Side-chain swaps in a minibinder against a FliH/HrpE domain protein

The target is Flagellar assembly protein FliH/Type III secretion system HrpE domain-containing protein.

Target sequence: MGQSLLTLALDIAQQVVRTTLAEQPETVAAAVRDVLHINPSAGGQLRLWANPDDIELIRLHLADELKEGHWRVLADESIARGGCRAETPFGDIDATLQTRWRRVAASLGRNGPWEEPA

Starting binder sequence: DNFDFKLLKEVFLEAYKKYPKKIPPDADDGDILVKLVAAILQAFLSTMPKEVQEAVKNNPKVQKLIKEFEDLVKEFQ

A model of the two together, with the target as the first chain:
């Protein structure tokens, strides 16, 4: 019984999250800012990948941070809106919603991938 | 606006029907479901920056959504 109810709750919560982030797309800037601050500039190639629909918001809200850190911002359709992925000389940072959601689901004993609607 | 609260009610009903009626009718499973959804949302938001948490929590559509979940659950009891 609890597994079926938990699976239903996860599905509903995922839809609520996806809809809310799509409605307030500017929240992507806060998520990206955290990534930029975790990886201070140390030279080398710094690339930030985000959904094409978020690119202008990221550049608008984070222009100073991107310039200061010498970040190249690139579009990747496979990254859900509201998330990002950073490539740095120290390694890659996966701050995508898929990874964040997977970690929450795993903490509840479930394998619930972030699925895009059809 | 990519999501209508009325459409969320339909998503909730469809998800509820998708899982066989293994939820005992004598338990307050609707309240349990709403609390589980709220806990999962809080767990997910805790992985986000505080600015994002506040933006989601202060969104009037999210606050209205929580209330509509409570009301929807009462209709199934």
């Amino acid at each position: 019984m609890g597994q079926s109810l938990l699976t239903l709750a996860l599905d509903i919560a995922q839809q609520v999250v996806r809809t809310t982030l799509a409605e307030q797309p500017e929240t992507v800037a806060a998520a990206v800012r955290d990534v930029l601050h975790i990886n201070p500039s140390a030279g080398g190639q710094l690339r930030l990948w985000a959904n094409p629909d978020d690119i202008e918001l990221i550049r608008l809200h984070l222009a100073d941070e991107l310039k200061e850190g010498h970040w190249r911002v690139l579009a990747d359709e496979s990254i859900a809106r509201g998330g990002c992925r950073a490539e740095t000389p120290f390694g890659d940072i996966d701050a995508t919603l898929q990874t964040r959601w997977r970690r929450v689901a795993a903490s509840l004993g479930r394998n619930g991938p972030w699925e895009e609607p059809a | 606006d990519n999501f209508d609260f009325k459409l969320l009610k339909e998503v909730f009903l469809e998800a509820y029907k998708k899982y066989p009626k293994k939820i005992p009718p004598d338990a307050d499973d609707g309240d349990i479901l709403v609390k589980l959804v709220a806990a999962i949302l809080q767990a997910f938001l805790s992985t986000m920056p505080k600015e994002v948490q506040e933006a989601v929590k202060n969104n009037p559509k999210v606050q209205k959504l929580i209330k509509e979940f409570e009301d929807l659950v009462k209709e199934f009891q």

All structures and binding outcomes here are computed predictions, and none has been measured.

1. With D29N, L33P and T47L, the binder may well bind the target less avidly, so the starting sequence stays the parent, the best design so far. All three swaps lie in helix 2, where D29 grazes target L5, L33 nestles among target L5, L8, A9 and I12, and T47 makes a backbone hydrogen bond to target R100. The variant cannot be placed reliably on the target. Proline tends to break helices, making L33P a suspect, though its effect is not isolated.

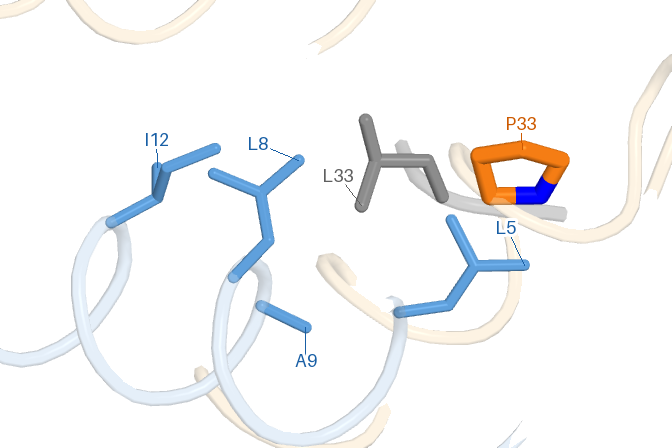
L33P beside target L5, L8, A9 and I12, with the old side chain gray, the new one orange and target residues blue. In every panel, a dashed line is a polar contact in that particular model; the text counts only contacts that most of the models share.

2. What happens to predicted binding with A55M is that it stays about level, and the parent is kept. In helix 3, A55 only brushes target Q24 and T27, while the longer methionine rests against target E26 and T27. Binder F3 and L7 also gain contacts, but binder K61 loses its salt bridge to target E23, so gains and losses may cancel.

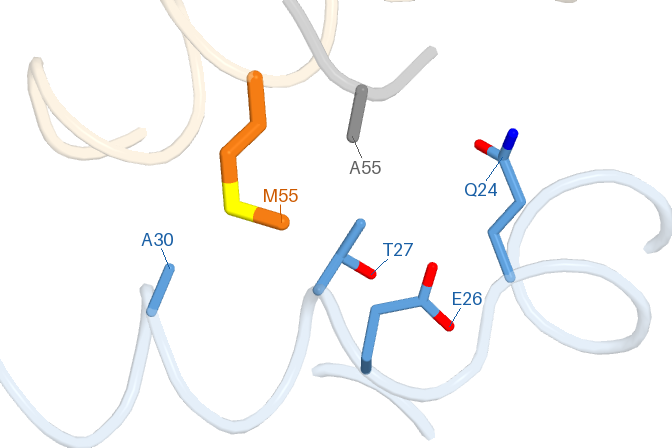
A55M with target Q24, E26, T27 and A30.

3. Of the two, the parent and the variant with L36F, L41M and A55Q, the better predicted binder is the parent. Its helix 2 sets L36 against target L5 and A9, and L41 against target A13 and V16, while A55 is peripheral. The variant's position is uncertain. A bulky ring or a flexible methionine may fit these patches less well than leucine.

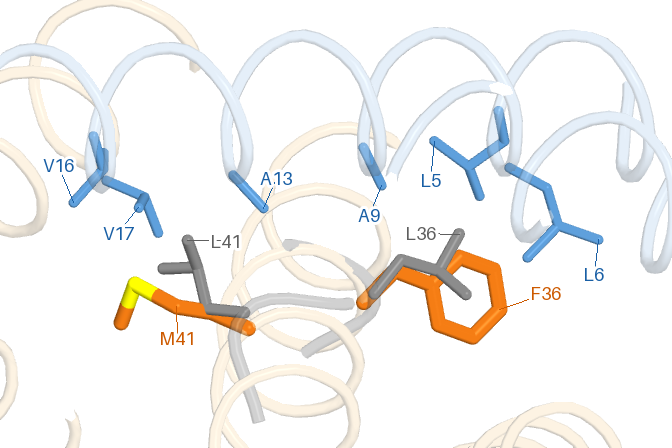
L36F and L41M with target L5, L6, A9, A13, V16 and V17.

4. With L8I, K22R and F44W, the binder is expected to hold the target less tightly. In the parent, binder L8 skims target V16, loop residue K22 meets target M1, and F44 of helix 2 sits among target V17, L97, R100, W101 and V104. Tryptophan may be too large for that pocket, but with three swaps and no dependable model of the complex, this is conjecture.

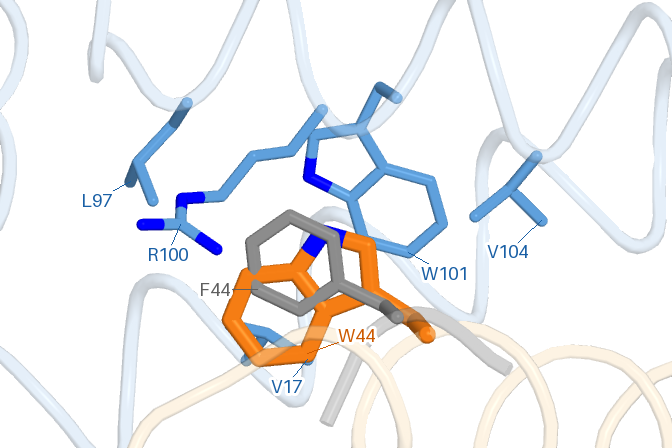
F44W with target V17, L97, R100, W101 and V104.

5. What happens to modelled binding with K22Q, I40S and F69E is that it goes down. Besides altering the loop contact with target M1, the swaps make two hydrophobic positions polar: I40 in helix 2, surrounded by target A9, L10, A13, W101 and L108, and F69 in helix 4, which covers target I12 and V16. No clear binding arrangement emerges, plausibly because serine and glutamate are poor partners for such greasy surfaces.

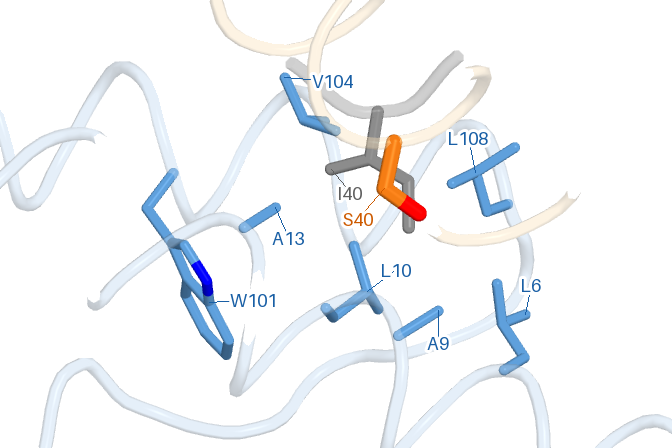
I40S with target A9, L10, A13, W101 and L108 among the residues drawn.

6. Between the parent and the M48A variant, the prediction favors the parent. M48, in the loop after helix 2, lies against target R100, whose long side chain offers nonpolar surface as well as charge. Alanine is probably too short to cover it. The variant's contacts are uncertain, but this lone swap ties the decline to position 48.

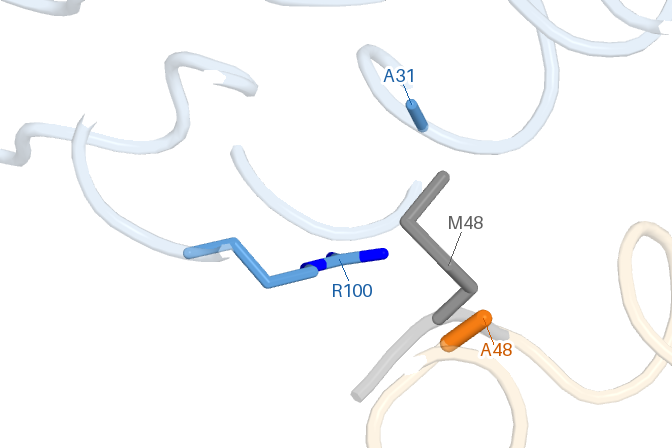
M48A with target A31 and R100.

7. With N2L, F3T and I40G, the binder is predicted to bind less avidly. In helix 1, N2 has no lasting contact and F3 touches target T19. Glycine at 40 removes the side chain that reaches target L10, W101 and L108, and may also loosen helix 2. The variant has no trustworthy placement, but as in design 5, the result is consistent with a need for hydrophobic bulk at 40.

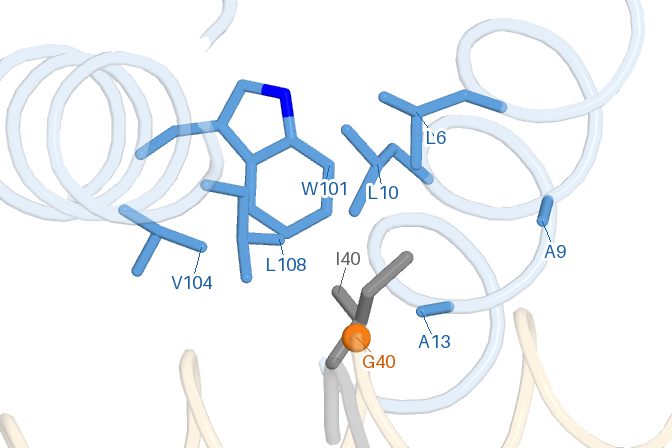
I40G with target L6, A9, L10, A13, W101, V104 and L108.

8. What happens to computed binding with A15K is that it goes up, and this design becomes the parent. In helix 1, A15 lightly touches target L8 and I12, whereas the lysine just reaches target T7. The binder settles differently: its T47 gains a hydrogen bond to target R100, while its F12 and Y19 let go of target I12 and L8, respectively. The benefit may come from this repositioning, since the lysine's own contact explains little.

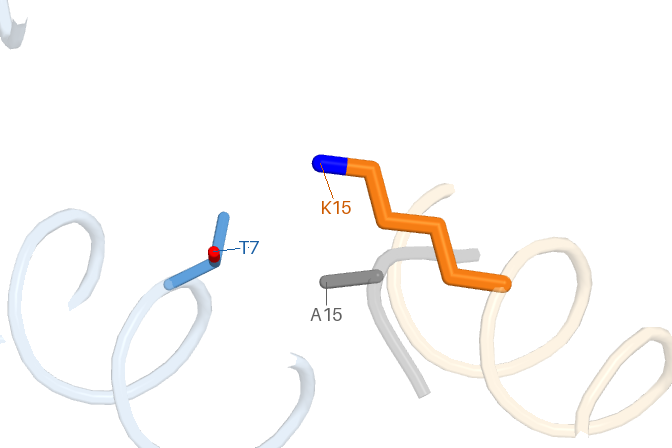
A15K near target T7, with the old binder laid onto the new pose.

9. Of the new parent and its A43K variant, the stronger predicted binder is the parent. Both side chains at this helix 2 position contact target V104, but with lysine the binder moves on the target. A long, charged residue may sit less comfortably against valine than a small alanine does.

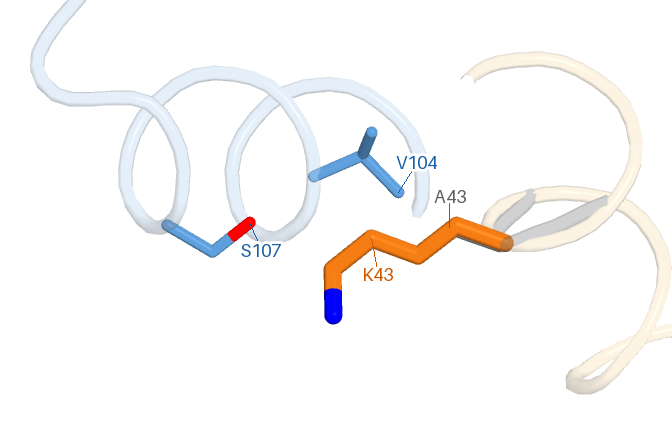
A43K with target V104 and S107.

10. With L8M, E51R and V62L, the binder is expected to bind far less avidly. In the parent, L8 of helix 1 meets target D11 and Q15, E51 of helix 3 meets target A30, and V62 of helix 4 meets target V16. Reshaping two hydrophobic contacts while reversing a charge may disturb all three helices, but the variant cannot be positioned with confidence, and no single swap can be blamed.

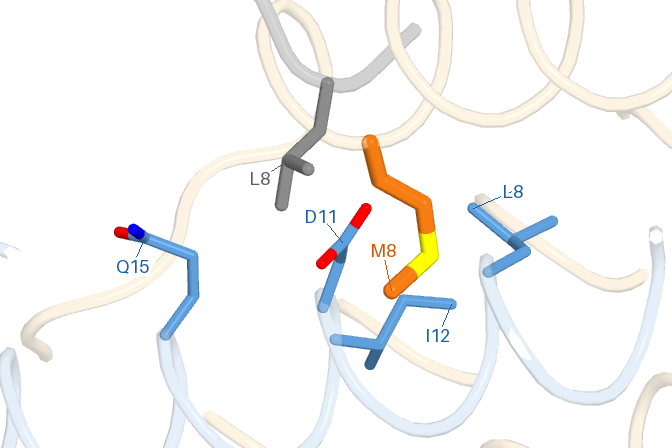
L8M with target L8, D11, I12 and Q15, the variant laid onto the parent's pose.

11. What happens to predicted binding with D29F, L33V and A43F is that it drops sharply. Along the parent's helix 2, D29 touches target L5, L33 lies against target L8, A9 and I12, and A43 faces target V104. The new contacts are unresolved. Valine has less reach than leucine and suits helices less, and the two rings may crowd the interface.

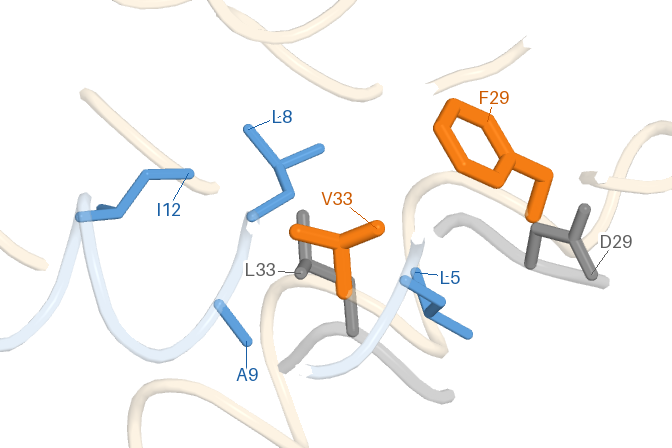
L33V and D29F with target L5, L8, A9 and I12.

12. Of the parent and the E51D variant, the better modelled binder is the parent, by a wide margin. Aspartate keeps the charge but is one carbon shorter, and this helix 3 position now hardly reaches target A30. The binder moves, and its A43 parts from target V104. Side-chain reach appears to matter here, since negative charge alone does not suffice.

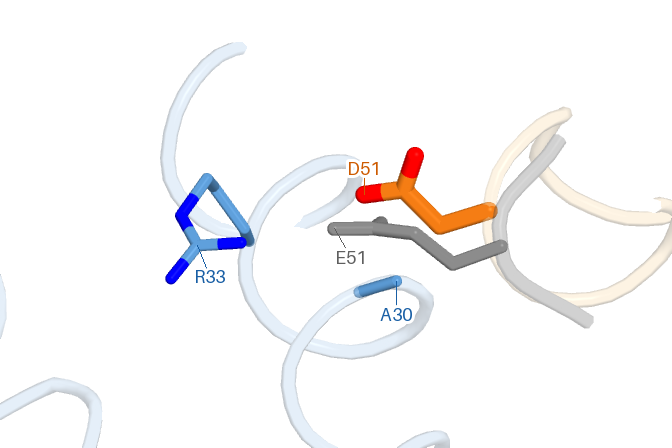
E51D with target A30 and R33.

13. With I32R, L65R and F69W, the binder is computed to hold the target less firmly. In helix 2, the contact of I32 with target L5 fades to a graze. In helix 4, R65 loses leucine's light touch on target I12, Q15 and V16, while W69 covers target I12 and V16 instead of L8 and I12. Binder V37 gains target A13. The arginines may suit this largely nonpolar face poorly, though their effect cannot be separated from the tryptophan's.

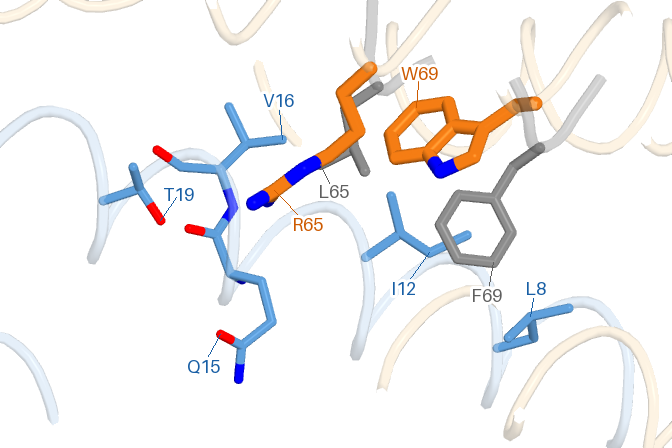
F69W and L65R with target L8, I12, Q15, V16 and T19.

14. What happens to predicted binding with F3A, P25L and D29E is that it rises greatly, making this design the parent. Position 3 has no lasting contact before or after. Loop residue L25 newly brushes target L5, which E29 touches more lightly than D29 does. The binder resettles, bringing its D4 onto target T19 and its L8 onto target I12 and V16. It gives up the contacts of L33 with target I12 and A43 with target V104, and the T47 hydrogen bond gained in design 8. Closer seating of helix 1 may explain the gain, but no one swap can be credited.

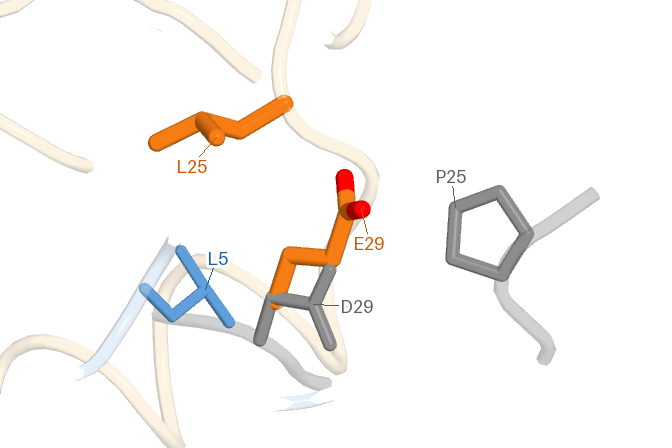
D29E and P25L with target L5.

15. Between this parent and its L41M variant, the better predicted binder is the parent. In helix 2, L41 spans target A13 and V16, while methionine keeps only V16. Binder L8, P20 and L65 lose contacts as L7 and Y19 gain them, and binder D4 approaches the likewise negative target E23. Branched leucine seems to fill this spot better, which also fits design 3.

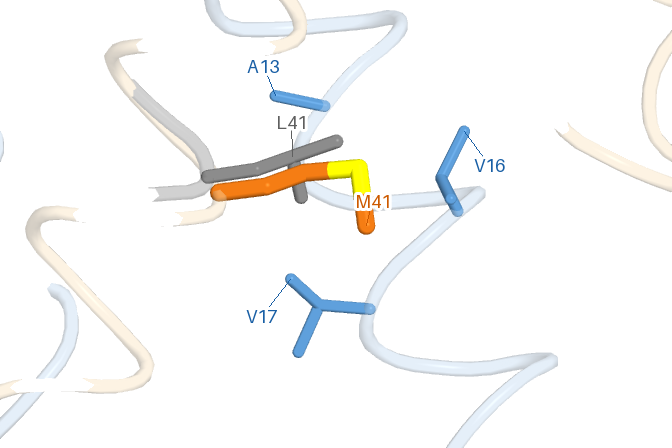
L41M with target A13, V16 and V17.

16. With K6R, I23H and I66F, the binder is expected to bind less avidly. Positions 6 in helix 1 and 23 in the following loop make no lasting contact in either design, and in helix 4, F66 loses isoleucine's faint touch on target V16. Binder L8, P49 and L65 lose target I12, D34 and V16, respectively, while binder L33 and V56 gain contacts. The effect may be indirect, as the swapped residues' own contacts explain little.

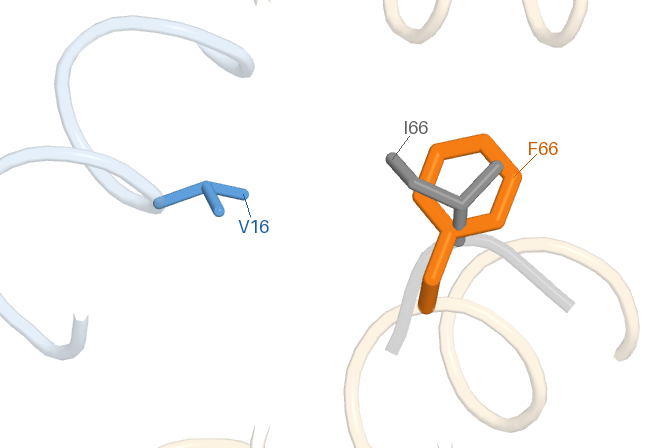
I66F with target V16.

The best design overall is design 14, which carries F3A, A15K, P25L and D29E. It is predicted to bind far better than the starting binder, and its interface is modelled with confidence.

Final binder sequence: DNADFKLLKEVFLEKYKKYPKKIPLDADEGDILVKLVAAILQAFLSTMPKEVQEAVKNNPKVQKLIKEFEDLVKEFQ

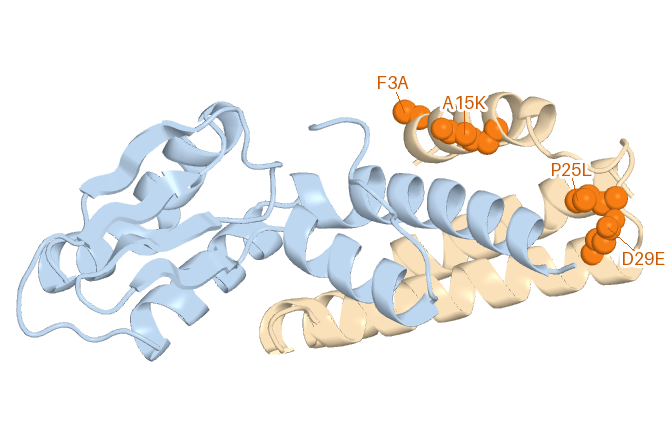
The whole final complex, with the target pale blue, the binder pale orange and side chains that differ from the start as orange spheres.

The predictions favor a hydrophobic face on binder helix 2, with I32, L33, L36, V37 and L41 following the target helix from L5 to V16, and I40 and F44 also reaching target W101 and its neighbors. Binder L8, V11 and F12 in helix 1 and V62, L65 and F69 in helix 4 flank this face, while T47 and M48 hold target R100.

Single swaps give the clearest preferences: lysine over alanine at 15, leucine over methionine at 41, alanine over lysine at 43, methionine over alanine at 48, and glutamate over aspartate at 51. In the final model, binder K15 and E51 form salt bridges with target D11 and R33, respectively. Binder A3, L25 and E29 are supported only as a set. On the weaker evidence of combined swaps, the predictions favor avoiding proline within helix 2, small or polar residues at 40, extra aromatic bulk at 36, 43 and 44, and charges in place of the hydrophobic side chains at 32, 65 and 69.